# A nanobody against a CopG family regulator

A glutamate on a helix of the target, a bacterial CopG family transcriptional regulator, lies at the centre of this binding site, surrounded by side chains of the starting nanobody.

Target sequence: MPEAEKITINMNVVDLGKVDLLVEEGFYSNRTDFIRTAIRNQLNRHDDEVRTSMSRRELAIGVISYDRAELEWHAEAGERLNIALTGLLSIASDVSPELARQTIQSIKIVGVFRASKAVKDALADRTH

Starting nanobody: EVQLVESGGGLVQAGGSLRLSCVASGITIENNWMAWYRQPPGNERDWVATIKDDRAYYADSVKGRFTVSRDNAKNTLYLQMNSLEPEDTATYYCWDDDYKIWGQGTLVTVSS

Modelled complex:
Amino acid sequence: MPEAEKITINMNVVDLGKVDLLVEEGFYSNRTDFIRTAIRNQLNRHDDEVRTSMSRRELAIGVISYDRAELEWHAEAGERLNIALTGLLSIASDVSPELARQTIQSIKIVGVFRASKAVKDALADRTH
Amino acid sequence: EVQLVESGGGLVQAGGSLRLSCVASGITIENNWMAWYRQPPGNERDWVATIKDDRAYYADSVKGRFTVSRDNAKNTLYLQMNSLEPEDTATYYCWDDDYKIWGQGTLVTVSS
């Protein structure tokens, strides 16, 4: 799995009990298998709504990662990035807050933004 | 004339301590994103620490050993370096990210 993010949710105990019965009967490998499948099915049900919303907001789908070398390349080119994404944006721990401020002009993210606290704080004024 | 001038570098034994100073003239650093970088001999300049207001940030390699601070009355940025190791040997530079200026650097040599 190229990129994954841990989430924690409180769920109704009766619902969890039903999930556990399905796992015990062999319909799913574990709770995680059930949950991922349920989320995927519900997203498929809303595929048209999601696609329309992303098109209106000019959001791409995916996983984008930047490390120090990539951002230094953009800095040397005098280029600033405007990032618009549904999914995961990851900035590696080798990126300084100043390099991030130099190379990233704006962030619009629906999903997960993974970066050091230093980088998140340095980009807070341009993250939407 | 706008400039940043670092001082306090020198030769120190491993496990020792040094305090670097960066005095700003021609600008006020009080509200600025200020940083320390270092350039080991024959290598690229690497980020060490950043300070904004009362918040400080550190590269993983120096966390717990280095402390960045600022004295606004003296218009001076500091780097307290403790538990120094030979790998900390470098020329240390002060950077003002708001004005985009570098200091001239101060050499720190950590001997084993």

That glutamate is target E98, and numbering runs sequentially along each chain, without an antibody scheme. Every structure here is computed, and every verdict on binding is drawn from those structures rather than from measurement. Each mutant is built on and compared with the template, the best design so far, which changes only where stated.

## 1. What do T28→N in CDR1 and Y99→N in CDR3 do together?

Prediction: The modelled interface improves, and this mutant becomes the template. Neither binder position touches the target consistently, before or after. The contacts leave the gain unexplained, and neither substitution can be credited alone.

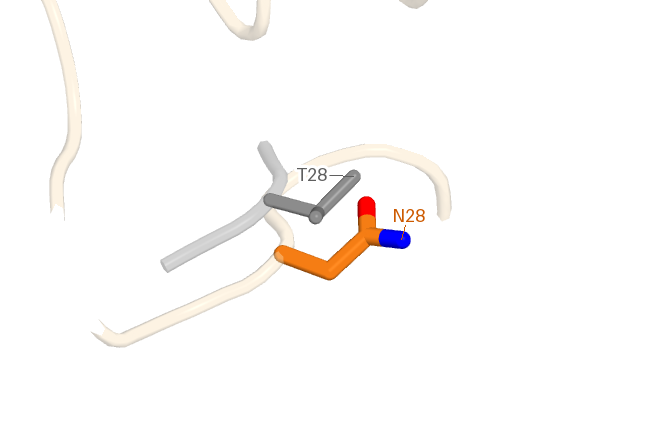
T28→N, with no target residue near enough to draw; in the close-ups, old side chains are gray, new ones orange and target residues blue. Here and below, any dashes link polar atoms that lie close in one sampled model; only those that persist from model to model count as bonds in the text.

## 2. What follows from A35→Y in CDR1?

Prediction: The substitution is predicted to be very harmful. The binder's small alanine rests against target E98, whereas the mutant has no reliable placement. A tyrosine ring probably needs more room than this spot offers.

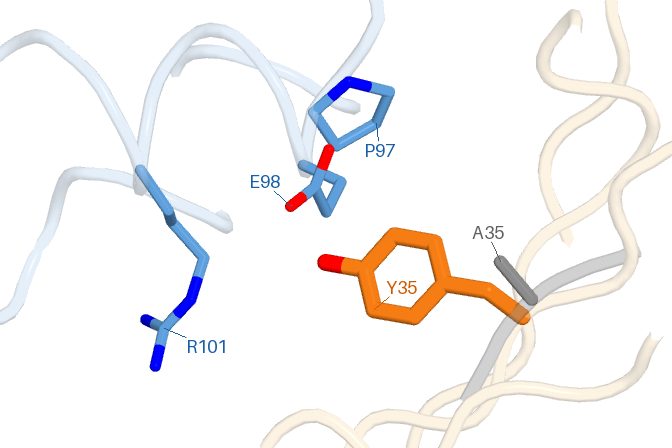
A35→Y with target P97, E98 and R101.

## 3. How does T50→I in CDR2 fare?

Prediction: The mutant is far less likely to bind, by the model, and finds no convincing pose. Binder T50 sits against target P97 and E98 and hydrogen-bonds to the glutamate. Isoleucine keeps the branched shape but is larger and has no hydroxyl, so it may crowd the carboxylate while depriving it of a partner.

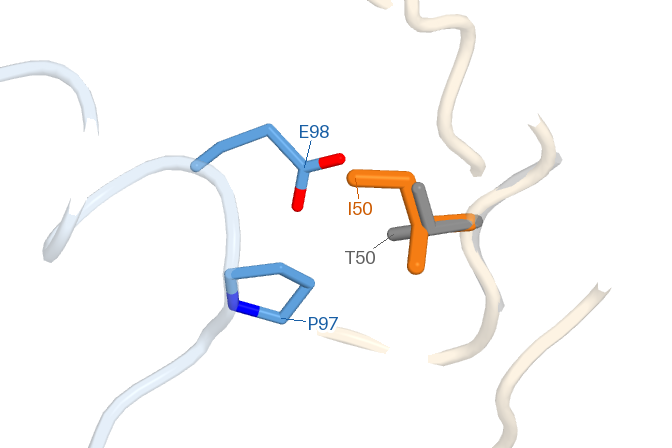
T50→I, overlaid on the template's pose, with target P97 and E98.

## 4. What comes of pairing W33→K in CDR1 with K100→E in CDR3?

Prediction: The modelled interface deteriorates sharply, leaving the pose uncertain. Binder W33 lies against target R101, D121 and A122, while binder K100 has no lasting contact. Trading a broad ring for a positive charge near R101 could be costly, but the pair does not separate the two effects.

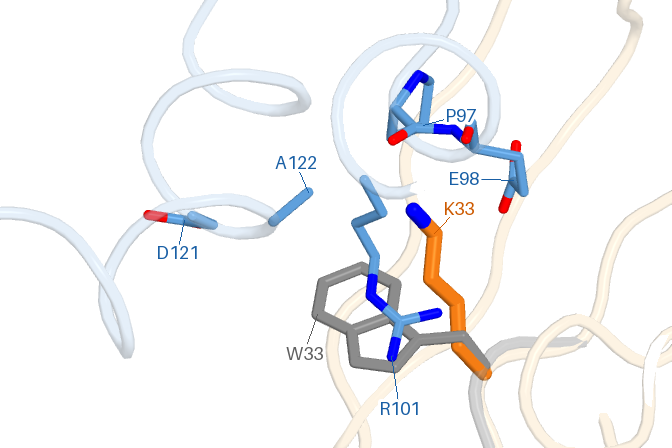
W33→K, overlaid on the template's pose, with target P97, E98, R101, D121 and A122.

## 5. What does D97→G do in CDR3?

Prediction: It is predicted to be severely harmful, and no dependable complex emerges. Binder D97 touches target E98 and forms a salt bridge with target R101. Glycine has no side chain for either job and may also loosen the loop.

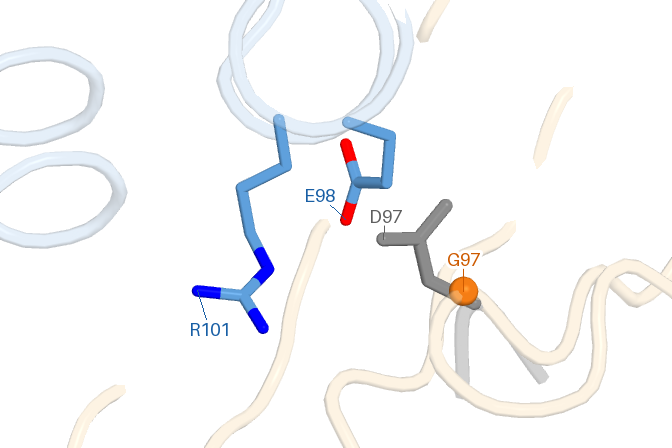
D97→G with target E98 and R101.

## 6. What is the effect of Y57→F in CDR2?

Prediction: Binding becomes much less likely, by the model. Binder Y57 leans on target K117, A118 and D121 and hydrogen-bonds to D121. Phenylalanine lacks only the hydroxyl, yet the pose becomes unreliable, which suggests that this hydrogen bond matters.

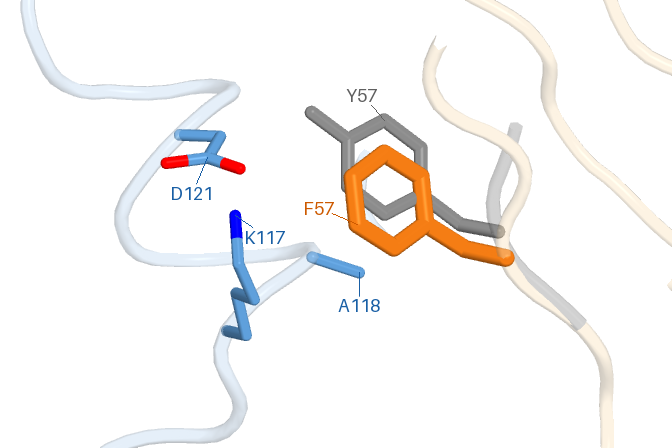
Y57→F with target K117, A118 and D121.

## 7. How do T50→G in CDR2 and W95→R in CDR3 combine?

Prediction: Together they are predicted to be very harmful. Binder T50 and W95 both press against target E98, with T50 also supplying a hydrogen bond. Arginine could in principle pair with the glutamate, but no convincing pose appears, and either substitution may be responsible.

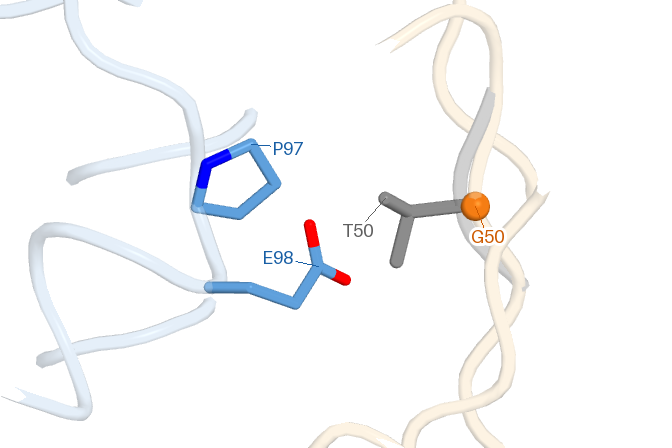
T50→G, overlaid on the template's pose, with target P97 and E98.

## 8. What happens with Y57→K in CDR2?

Prediction: The modelled interface deteriorates badly, and the placement is in doubt. Lysine might reach target D121, but it gives up the ring that lies along target K117 and A118 and brings a like charge toward K117. Taken with the phenylalanine mutant, this suggests that the position needs both ring and hydroxyl.

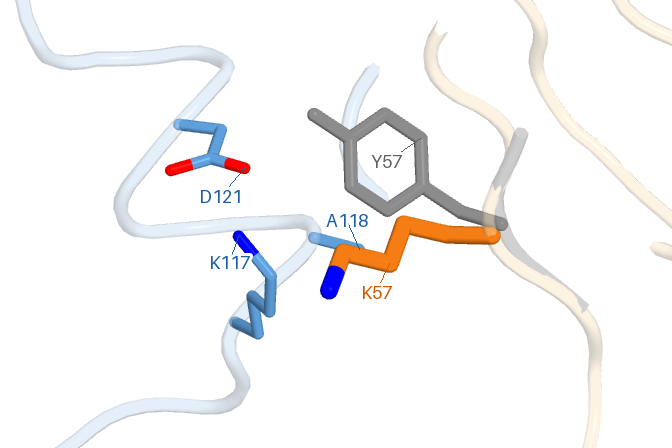
Y57→K, overlaid on the template's pose, with target K117, A118 and D121.

## 9. What does K100→S change in CDR3?

Prediction: This mutant is far less likely to bind, by the model, and has no trustworthy pose. Binder K100 makes no regular contact with the target, so the contacts do not explain the loss. An indirect effect on the loop is possible.

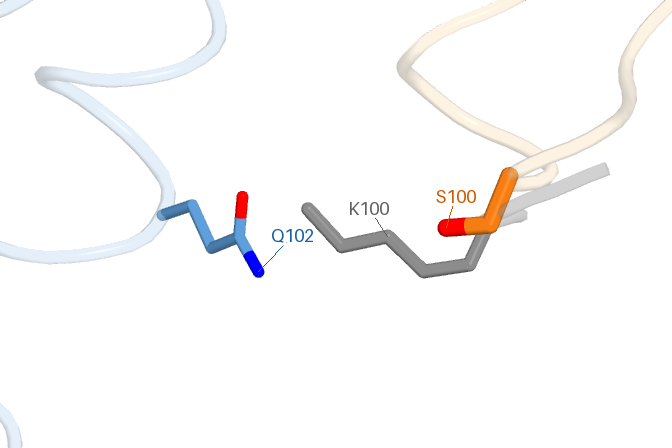
K100→S with target Q102.

## 10. What results from T50→R in CDR2 with D97→G in CDR3?

Prediction: The combination is predicted to be highly harmful, with no settled pose. It removes the binder's threonine hydroxyl from target E98 and its aspartate from target R101. D97→G is already very damaging alone, so all this shows of the arginine is that it offers no rescue.

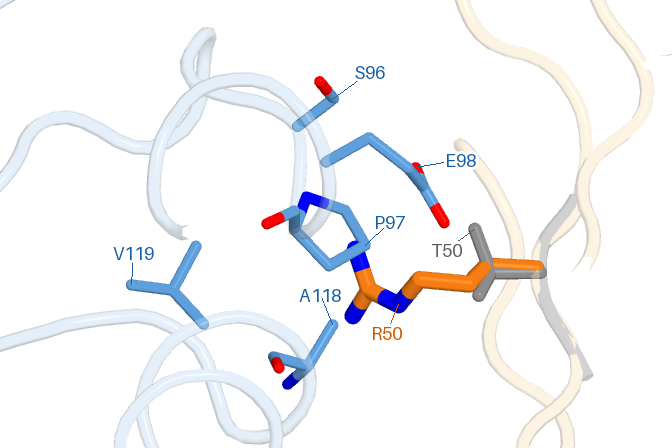
T50→R, overlaid on the template's pose, with target S96, P97, E98, A118 and V119.

## 11. How does the design respond to T50→S in CDR2 and D97→S in CDR3?

Prediction: The modelled interface deteriorates, though less than in the other losses so far. Binder S50 keeps the hydrogen bond to target E98 but loses the packing on P97 and E98. Binder S97 no longer rests on E98, and it holds target R101 by a hydrogen bond in place of the salt bridge.

Other contacts shift too. Binder W33 now touches target P97 and hydrogen-bonds to E98, and binder Y37 settles against E98 but loses its hydrogen bond to target S96. Binder E44 leaves both its salt bridge with target R68 and its like-charged neighbour, target E72. The small hydroxyls seem to preserve some polar pairing at the expense of fit.

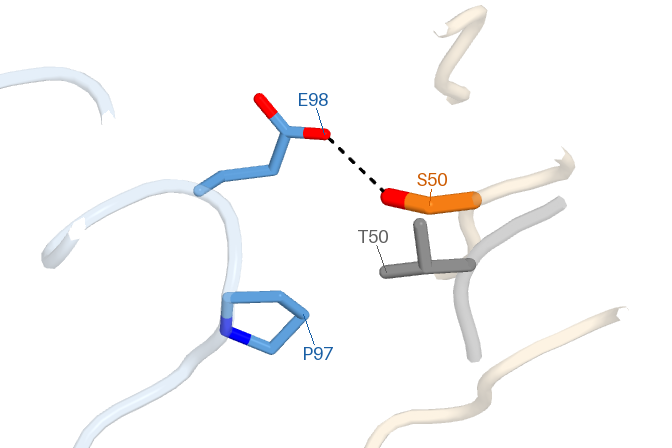
T50→S with target P97 and E98.

## 12. What does W33→E do in CDR1?

Prediction: It makes binding far less likely, by the model. A glutamate might pair with target R101, but it cannot cover R101, D121 and A122 as tryptophan does, and it would sit near the acidic D121 and E98. No credible pose results.

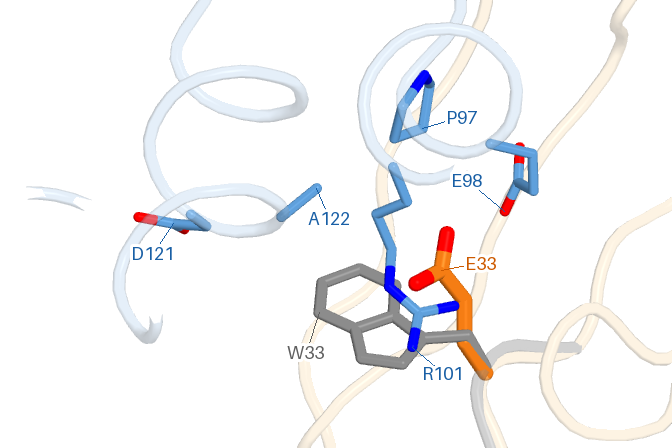
W33→E, overlaid on the template's pose, with target P97, E98, R101, D121 and A122.

## 13. How does W95→D in CDR3 turn out?

Prediction: The modelled interface deteriorates steeply, and the pose cannot be trusted. Binder W95 lies against target E98. Aspartate replaces that large neutral surface with a negative charge, which probably repels the glutamate.

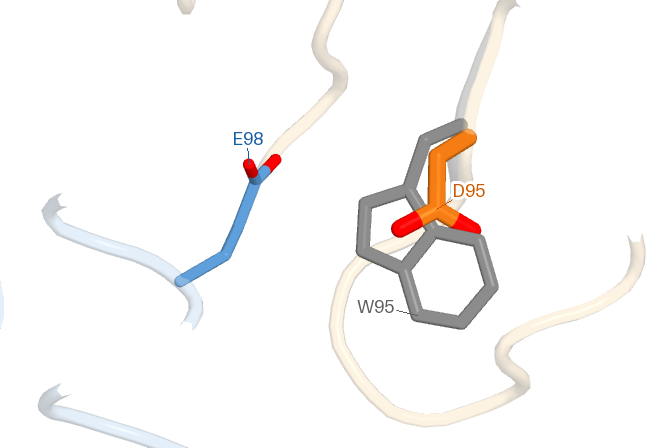
W95→D with target E98.

## 14. What about W33→T in CDR1?

Prediction: This substitution is predicted to be very harmful, leaving no firm placement. Threonine adds no charge but is too short to span target R101, D121 and A122. Loss of the broad ring is the simplest explanation that fits all three replacements of binder W33.

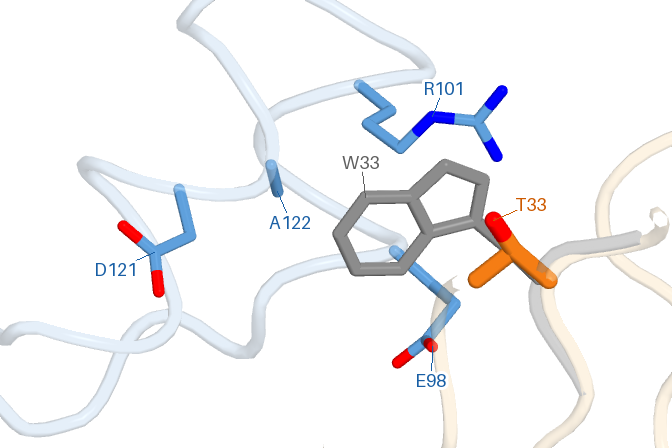
W33→T with target E98, R101, D121 and A122.

## 15. What comes of D97→P in CDR3?

Prediction: By the model, the mutant is much less likely to bind, and its position is uncertain. Proline cannot form the salt bridge with target R101, and it constrains the backbone near target E98. Like glycine, it offers the arginine no polar side chain.

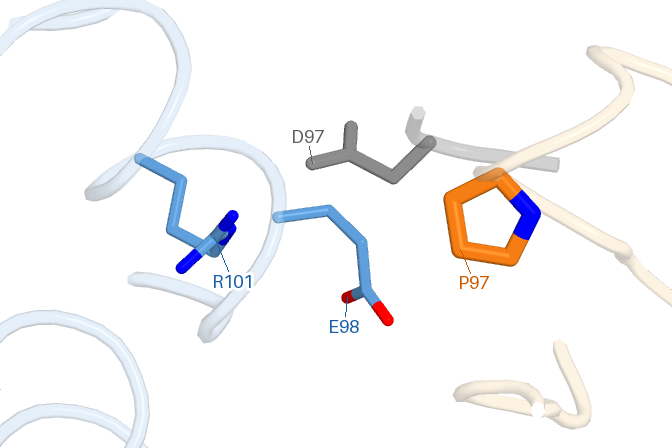
D97→P with target E98 and R101.

## 16. What is the effect of W95→M in CDR3?

Prediction: The substitution is predicted to be helpful, and the mutant becomes the template. Methionine only grazes target E98, where tryptophan sat against it, and binder Y37 now packs on that glutamate. A slimmer side chain may make room for the tyrosine while staying nonpolar, unlike the aspartate tried here.

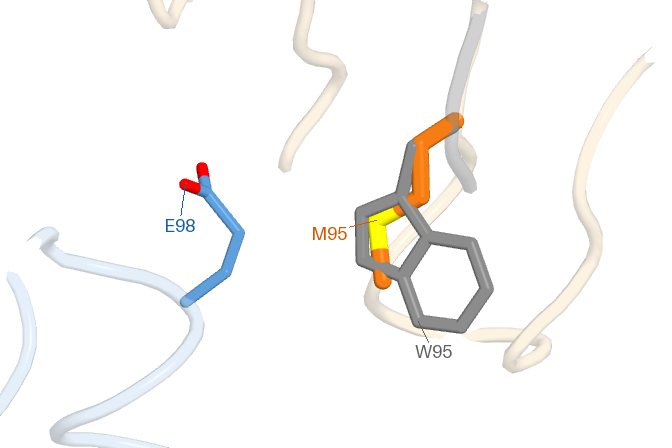
W95→M with target E98.

## 17. How does D97→N in CDR3 fare?

Prediction: The modelled interface deteriorates greatly. Asparagine has nearly the shape of aspartate and still touches target E98, but the salt bridge to target R101 is gone. This points to the pairing with R101 as the position's main job, which the serine of mutant 11 partly preserves through a hydrogen bond.

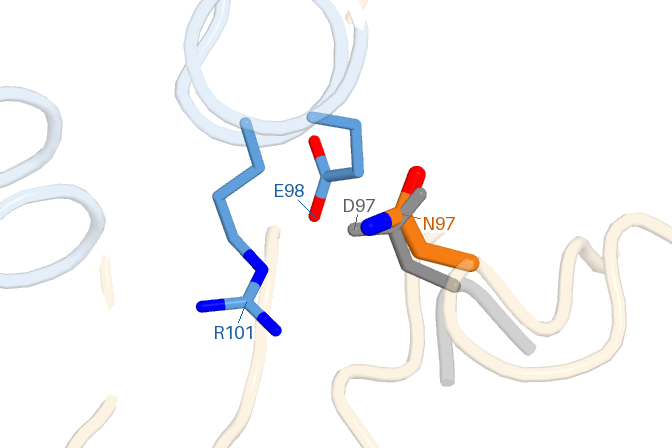
D97→N with target E98 and R101.

## 18. What follows from E30→S in CDR1?

Prediction: It is predicted to be harmless, with no clear gain, so it is not carried forward. Neither side chain keeps contact with the target, which fits a binder position outside the interface.

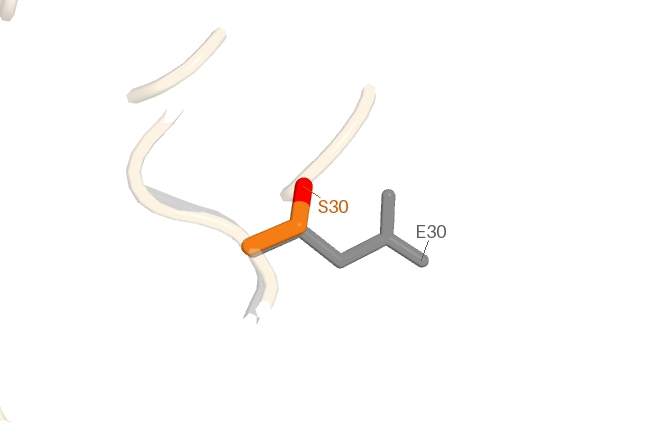
E30→S, with no target residue near enough to draw.

## 19. What happens with R55→T in CDR2?

Prediction: The mutant is more likely to bind, by the model, and becomes the template. Binder R55 forms a salt bridge with target D121 but also lies near the positive target K117, while threonine engages neither. Relief from that repulsion may outweigh the lost bridge.

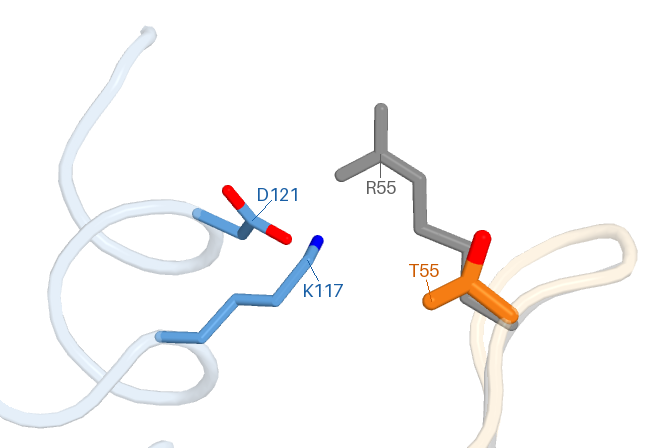
R55→T with target K117 and D121.

## What does this target want from a binder?

The best design carries T28→N, Y99→N, W95→M and R55→T. It has a confidently modelled interface and is predicted to be far more likely to bind than the starting nanobody.

Final nanobody: EVQLVESGGGLVQAGGSLRLSCVASGINIENNWMAWYRQPPGNERDWVATIKDDTAYYADSVKGRFTVSRDNAKNTLYLQMNSLEPEDTATYYCMDDDNKIWGQGTLVTVSS

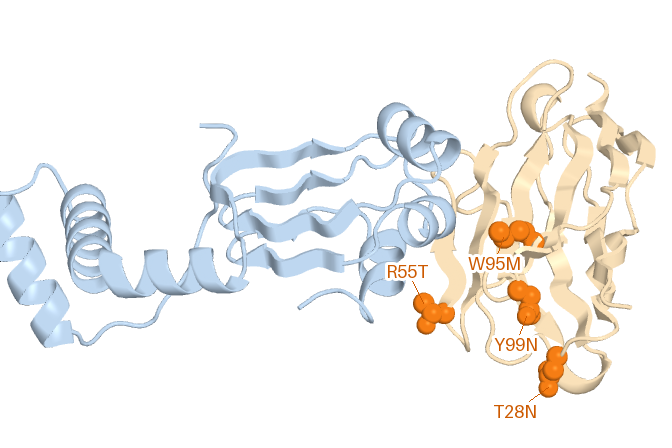
The final complex, with the target pale blue, the binder pale orange and side chains that differ from the start as orange spheres.

Around target E98, the predictions favor a close fit of uncharged binder side chains: a small A35, a hydroxyl-bearing T50 and the slimmer methionine at 95, with Y37 hydrogen-bonding to target S96 and E98. For target R101 they favor an acidic partner at binder 97, joined in the final design by binder D98. Along the helix bearing target K117 to A122, they favor the broad ring of binder W33, both ring and hydroxyl of Y57, and a short neutral residue at 55.

The binder's framework also takes part, with W47 against target S96 and P97, and E44, D46 and the backbone of R45 engaging target R68. These positions are untested, and E44 remains near the like-charged target E72.

The predictions argue against bulk at binder 35 or 50, an acid at 95, a positive charge beside target K117, and replacing binder W33, Y57 or D97. They also favor keeping binder K100, although its contacts do not show why.